# Tuning a nanobody against a DUF596 protein

The target is a DUF596 domain-containing protein from Enterobacterales: MNIEHEFHELCDALKGRNLQVVWWATESFYHTFSERKECFFLILSRLLNEKKIYLAKHGILLNGTVDEQIARFRQVFPKSEDEMEDGFWFFDEGCPGGAVWLLEDGSLEWT

The starting nanobody is: DVQLVESGGGLVQPGGSLRLSCAASESIVSIYAMAWYRQGPGEQRELVAVITRKGSLYYADSVKGRFTISRDNAKNMVYLLMSNLRPEDTAVYYCNRGPKSPWGQGTQVTVSS

The two are predicted to dock like this:
Amino acid sequence: MNIEHEFHELCDALKGRNLQVVWWATESFYHTFSERKECFFLILSRLLNEKKIYLAKHGILLNGTVDEQIARFRQVFPKSEDEMEDGFWFFDEGCPGGAVWLLEDGSLEWT
Amino acid sequence: DVQLVESGGGLVQPGGSLRLSCAASESIVSIYAMAWYRQGPGEQRELVAVITRKGSLYYADSVKGRFTISRDNAKNMVYLLMSNLRPEDTAVYYCNRGPKSPWGQGTQVTVSS
Repeated sequence: MNIEHEFHELCDALKGRNLQVVWWATESFYHTFSERKECFFLILSRLLNEKKIYLAKHGILLNGTVDEQIARFRQVFPKSEDEMEDGFWFFDEGCPGGAVWLLEDGSLEWT
Repeated sequence: DVQLVESGGGLVQPGGSLRLSCAASESIVSIYAMAWYRQGPGEQRELVAVITRKGSLYYADSVKGRFTISRDNAKNMVYLLMSNLRPEDTAVYYCNRGPKSPWGQGTQVTVSS
């Protein structure tokens, strides 16, 4: 199954969800940690570039370009499934940010 | 696999307090993130609170400021202290270390005037 063919449906299913749910969704496409990691970043990058979400920490939107924000995530991303803790890592202080969804009325939905 | 047993639920009036307990059958609460979920009538199970392995805390907006998650590693227990309860908090509450892990029977919390 090709994620690029199904991105609009995937985006609809993920609307309003936190990054742990995005991580879980990668299992529909891949099974190894390395493949799921790249799938996660493909999804995250598209959501950011298409302005579906922002990233924020402690109520403050992250600064920098999409590429810079992705680079920060890559620097600290877990190296194994054990460290990822089935996506609970996204709630840890070491995670650079969480998803904030931009709704059609221009308001933000914080996860 | 590890069994998780929830307890401490009950009937309480609005504004009341309850403390839920989660007993694990093995020594796991110090090595995994632990979470509380709830499922109201006819609803999907929703995440309520998380305590990560490193001790970071997360709460759903609907309970922030009213609920406190904690753990006691020596007793292999996770707790959810619920204060200022509202009717919309009525649900079966579950503890879990992740949605892929087996769910317990949960403990019913009913907030009714």

The site combines aromatic target residues (Trp24, Phe88, Phe91) with acidic ones (Glu27, Asp82, Glu85, Asp86, Asp92, Glu93). The nanobody covers the two phenylalanines with Ala33, Ala35, Leu47 and Val50. Its CDR2 loop runs past Glu85 and Asp92, while CDR3 meets Trp24 and Glu27. Numbering is sequential along each chain, with no antibody scheme applied.

Every structure, gain and loss here is computed, not measured. Each candidate is built from and compared with the baseline, the best design so far.

1. What happens with R53H and K54R in CDR2, plus R97N in CDR3? Result: computed binding goes down sharply. In the baseline, binder Arg53 forms salt bridges with target Asp82 and Glu85, Lys54 rests against Asp92, and Arg97 grazes Phe88. The candidate cannot be placed reliably, so its contacts are unknown. A mostly neutral histidine would probably forfeit those salt bridges.

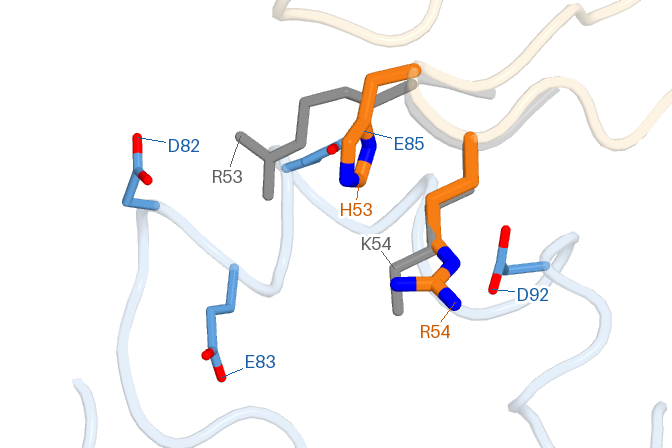
R53H and K54R overlaid on the baseline pose near target Asp82, Glu85 and Asp92, with old side chains gray, new ones orange and target residues blue. Here and below, any dashes link polar atoms that lie close in one sampled model; only those that persist from model to model count as bonds in the text.

2. How does S56D in CDR2 fare alongside P99Q in CDR3? Result: predicted affinity is much higher, and this becomes the baseline. Binder Gln99 keeps proline's contact with target Trp24 and adds a hydrogen bond to Asp86, which binder Lys100 releases. Asp56 loses serine's hydrogen bond to target Asp92 and sits near its like charge, but gains packing against Glu93. The new glutamine bond may contribute, though the two changes cannot be separated.

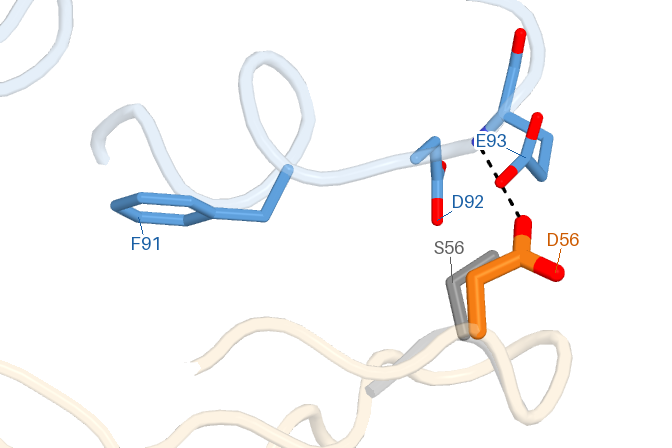
S56D beside target Phe91, Asp92 and Glu93.

3. What about A33V, Y58M and Q99L, one in each CDR? Result: this is a far poorer predicted binder, with no dependable pose. Baseline Ala33 lies against target Phe88, and Tyr58 against Phe91 and Thr111. Valine may crowd the first contact, methionine removes a ring from the second, and leucine cannot reproduce Gln99's hydrogen bond to target Asp86.

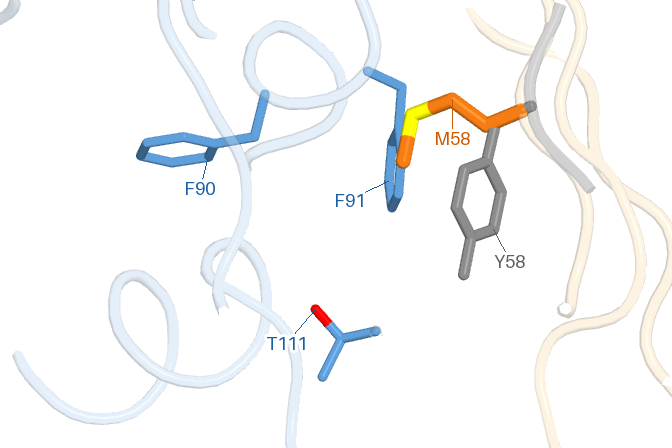
Y58M overlaid on the baseline pose near target Phe90, Phe91 and Thr111.

4. What does D56Y do alone? Result: it is expected to hurt badly. Binder Asp56 touches target Asp92 and Glu93 and hydrogen-bonds to the Glu93 backbone. Tyrosine trades all this for contact with target Phe91, suggesting that a short polar side chain suits this loop better than a ring.

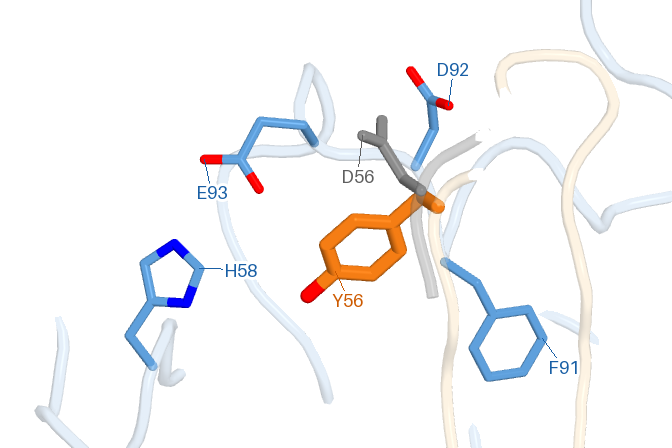
D56Y with target His58, Phe91, Asp92 and Glu93.

5. Where do A33R, G98K and Q99F lead? Result: predicted affinity is much lower, and no trustworthy pose emerges. Binder Ala33 sits against target Phe88, and Gly98 brushes Asp86 and Phe88, so long side chains may not fit despite the nearby acids. Phenylalanine also lacks the amide that links Gln99 to target Asp86.

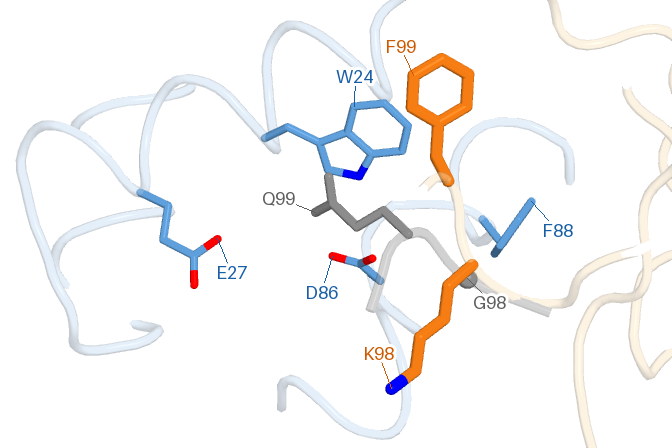
Q99F and G98K overlaid on the baseline pose near target Trp24, Glu27, Asp86 and Phe88.

6. How about I31K in CDR1 with G55D and Y58H in CDR2? Result: computed binding goes up, and all three join the baseline. Binder His58 keeps tyrosine's contact with target Phe91 but drops the one with Thr111. Positions 31 and 55 have no lasting target contact before or after, so the contacts do not explain the gain.

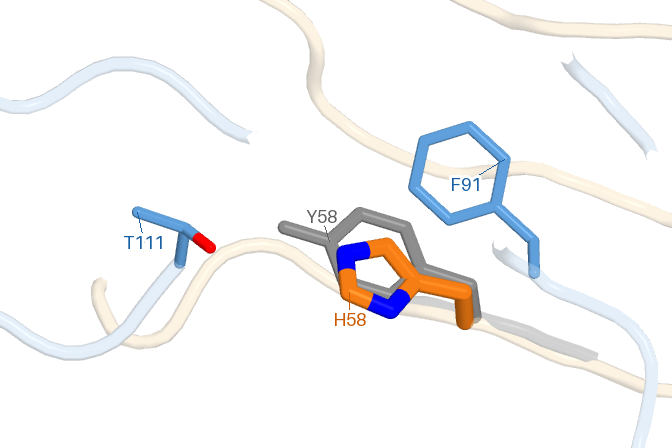
Y58H beside target Phe91 and Thr111.

7. What comes of A35I, D56R and G98W? Result: the set is predicted to be very harmful. With no reliable placement, only the old contacts offer clues. Binder Ala35 and Gly98 both border target Phe88, where extra bulk may clash. Arginine at 56 could complement target Asp92 and Glu93, but any such benefit is hidden here.

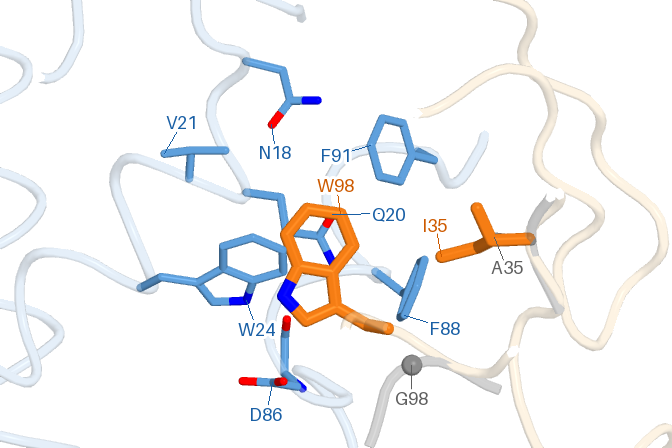
G98W and A35I overlaid on the baseline pose near target Trp24, Asp86, Phe88 and Phe91.

8. What is the effect of A33S in CDR1? Result: it is expected to help, and is carried forward. Binder Ser33 retains alanine's contact with target Phe88 and its backbone hydrogen bond to Glu85, while the hydroxyl adds another bond to Glu85. Serine seems to supply a polar partner at little cost in space.

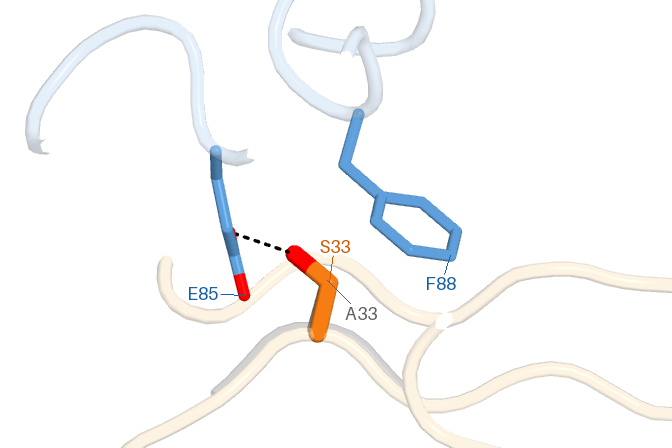
A33S beside target Glu85 and Phe88.

9. How do T52S, Q99Y and K100R perform together? Result: computed binding goes down steeply, and the pose shifts. Binder Thr52 nestles against target Phe91 and Asp92 and hydrogen-bonds to the latter, whereas serine only skims Asp92. Tyr99 still meets target Trp24 and Arg100 still pairs with Glu27, but backbone bonds to Asp86 replace glutamine's side-chain bond. Losing threonine's methyl group may loosen CDR2.

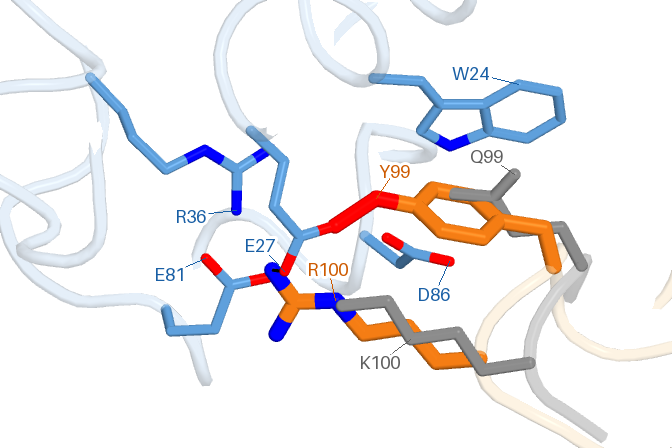
K100R and Q99Y with target Trp24, Glu27, Arg36 and Asp86.

10. What if CDR2 takes R53K, D56S and H58L? Result: the candidate is a much poorer predicted binder. Its Lys53 keeps the hydrogen bond to the target's Asp82 backbone but loses arginine's salt bridge with Glu85. Ser56 regains a hydrogen bond to target Asp92, and Leu58 still touches Phe91. The lost salt bridge and the missing ring at 58 are both plausible costs.

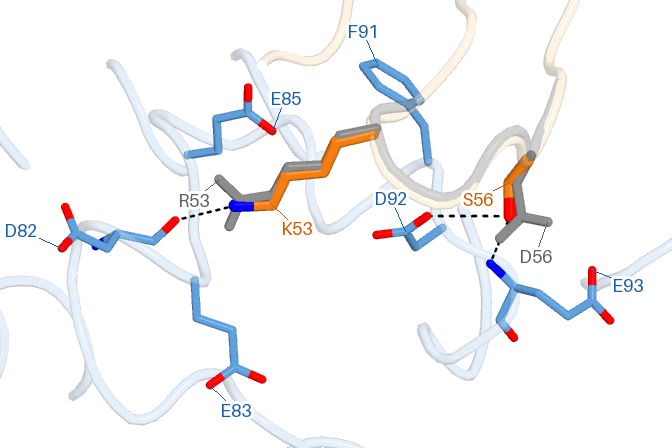
D56S and R53K near target Asp82, Glu85, Asp92 and Glu93.

11. How does Q99Y do by itself? Result: predicted affinity is lower. Binder Tyr99 stays against target Trp24 but loses the hydrogen bond to Asp86. Binder Lys100 gains a salt bridge with Asp86 and escapes the like charge of target Arg36, yet that apparently does not make up for glutamine.

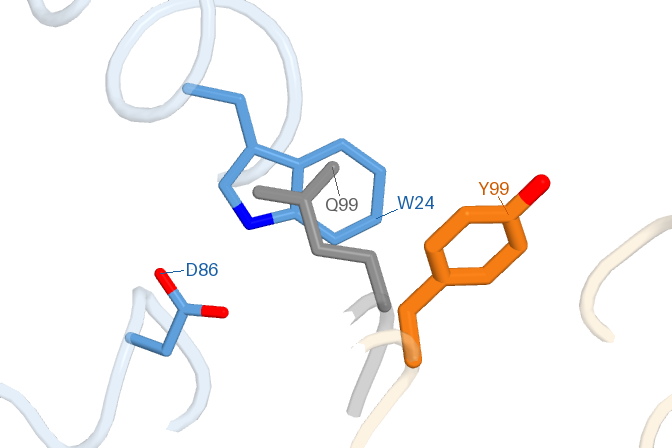
Q99Y with target Trp24 and Asp86.

12. What follows from the reversions S33A and H58Y? Result: they are expected to hurt. Binder Ala33 gives up the hydroxyl bond to target Glu85, although neighboring Tyr32 now touches that residue. Either ring at 58 contacts target Phe91. The decline agrees with candidate 8, but position 58 may share in it.

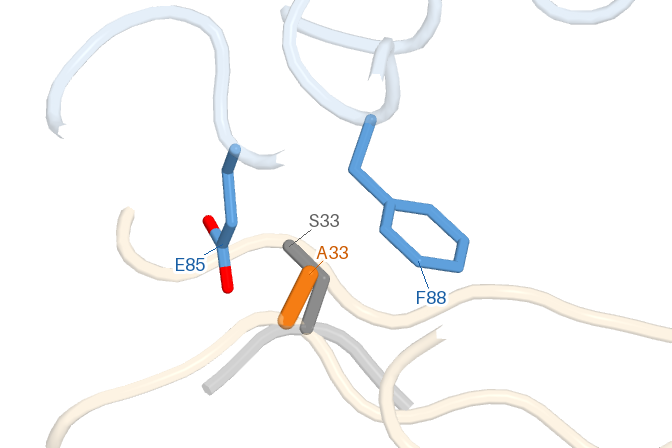
S33A beside target Glu85 and Phe88.

13. What does K100G do in CDR3? Result: computed binding goes down a long way. Binder Lys100 forms a salt bridge with target Glu27. With glycine, the nanobody adopts a different pose, bonding backbone to backbone with target Gly59 and Thr111. The lysine probably helps fix the orientation.

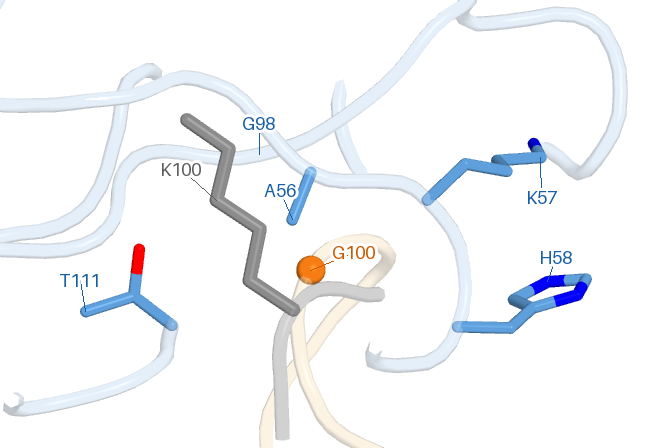
K100G, with the baseline overlaid on the candidate's pose, near target Lys57, His58 and Thr111.

14. How does V50G in CDR2 combine with Q99F? Result: the pair is predicted to be strongly harmful, and its pose is uncertain. Binder Val50 spans target Phe88 and Phe91, so glycine would likely leave a hydrophobic gap. Phenylalanine at 99 again has no side-chain donor for target Asp86.

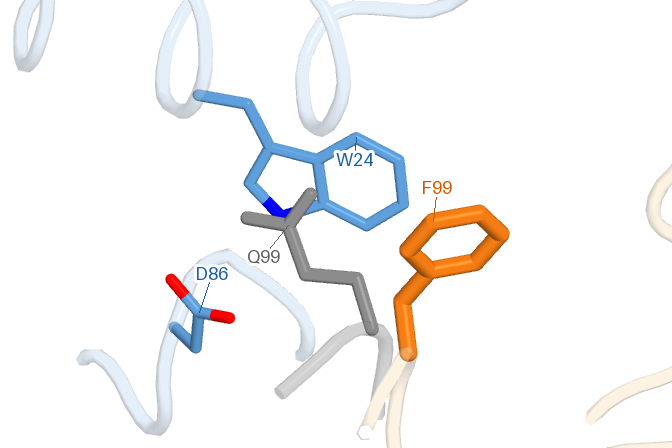
Q99F overlaid on the baseline pose near target Trp24 and Asp86.

15. What about H58R with K100Y? Result: predicted affinity is far lower. The nanobody sits differently, with Arg58 against target Trp24 and Phe88 instead of Phe91, and Tyr100 just reaching target Gly59 and Thr111. As in candidate 13, losing the salt bridge to target Glu27 may be what lets it move.

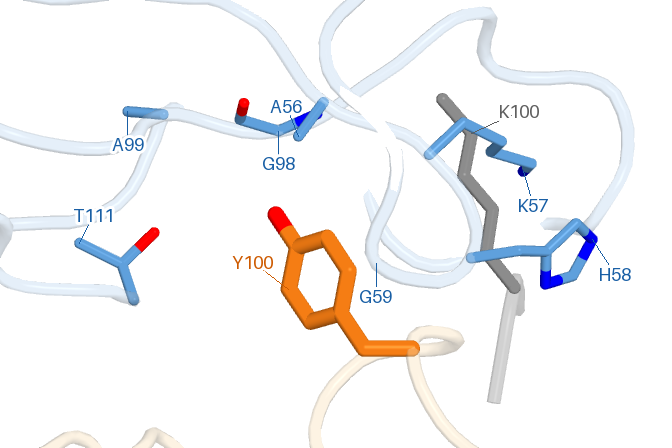
K100Y, with the baseline overlaid on the candidate's pose, near target His58, Gly59 and Thr111.

16. How do R53K and D56S fare with H58Y? Result: this is a poorer predicted binder. Its Lys53 again lacks the salt bridge to target Glu85, Ser56 keeps the bond to the Glu93 backbone, and Tyr58 touches Phe91 and Thr111. The drop is milder than for candidate 10, which differs only at 58, suggesting that a ring suits target Phe91 better than leucine does.

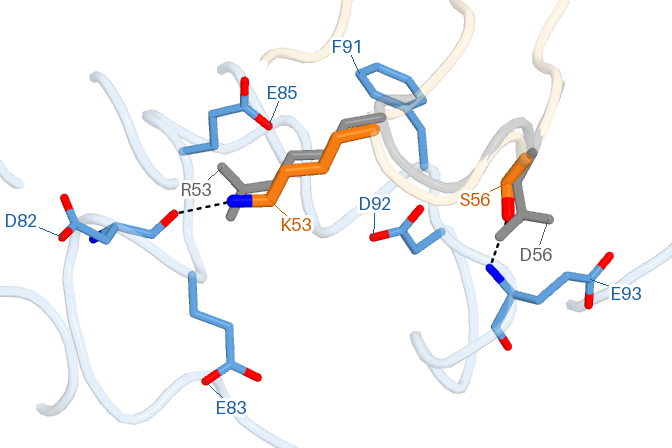
D56S and R53K with target Asp82, Glu85, Asp92 and Glu93.

17. What happens with R97F in CDR3? Result: it is expected to hurt greatly, and no convincing pose is found. Binder Arg97 makes only glancing contact with target Phe88, so the contacts do not account for this. Its charge may suit the acidic site, or it may support the loop's shape.

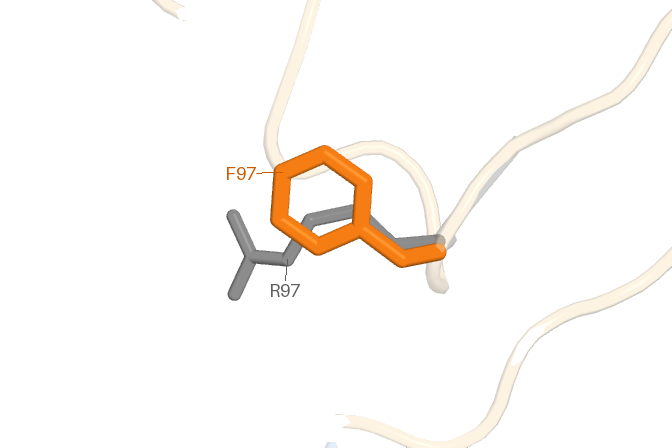
R97F overlaid on the baseline pose, with no target residue close enough to draw.

The best design is candidate 8, a far better predicted binder than the start, with a confidently modelled interface. It carries I31K, A33S, G55D, S56D, Y58H and P99Q: DVQLVESGGGLVQPGGSLRLSCAASESIVSKYSMAWYRQGPGEQRELVAVITRKDDLHYADSVKGRFTISRDNAKNMVYLLMSNLRPEDTAVYYCNRGQKSPWGQGTQVTVSS

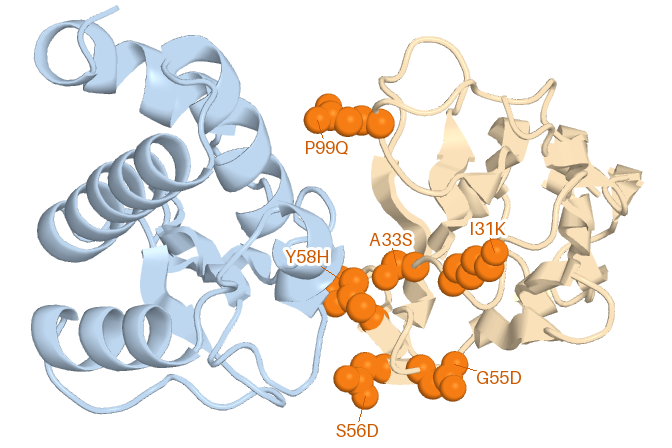
The final complex, with the target pale blue, the binder pale orange and side chains that differ from the start as orange spheres.

What does this target want from a binder? The predictions favor a close-fitting cover for its Phe88 and Phe91: small residues at binder positions 33 and 35, hydrophobic Leu47 and Val50, and a ring such as histidine at 58. Around that center they favor polar partners for the target's acids: Ser33 and Arg53 for Glu85, Thr52 for Asp92, Gln99 for Asp86 and Lys100 for Glu27. Binder position 56 appears to need a short polar residue that reaches the target's Glu93 backbone, and tolerates a like charge.

Single changes support the binder's Ser33, Asp56, Gln99 and Lys100, as well as Arg97 despite its slight contact. The other preferences rest on grouped changes or on contacts alone. The predictions argue against adding bulk beside target Phe88, swapping hydrogen-bonding side chains for aromatic ones, and giving up the salt bridges to target Glu27 and Glu85.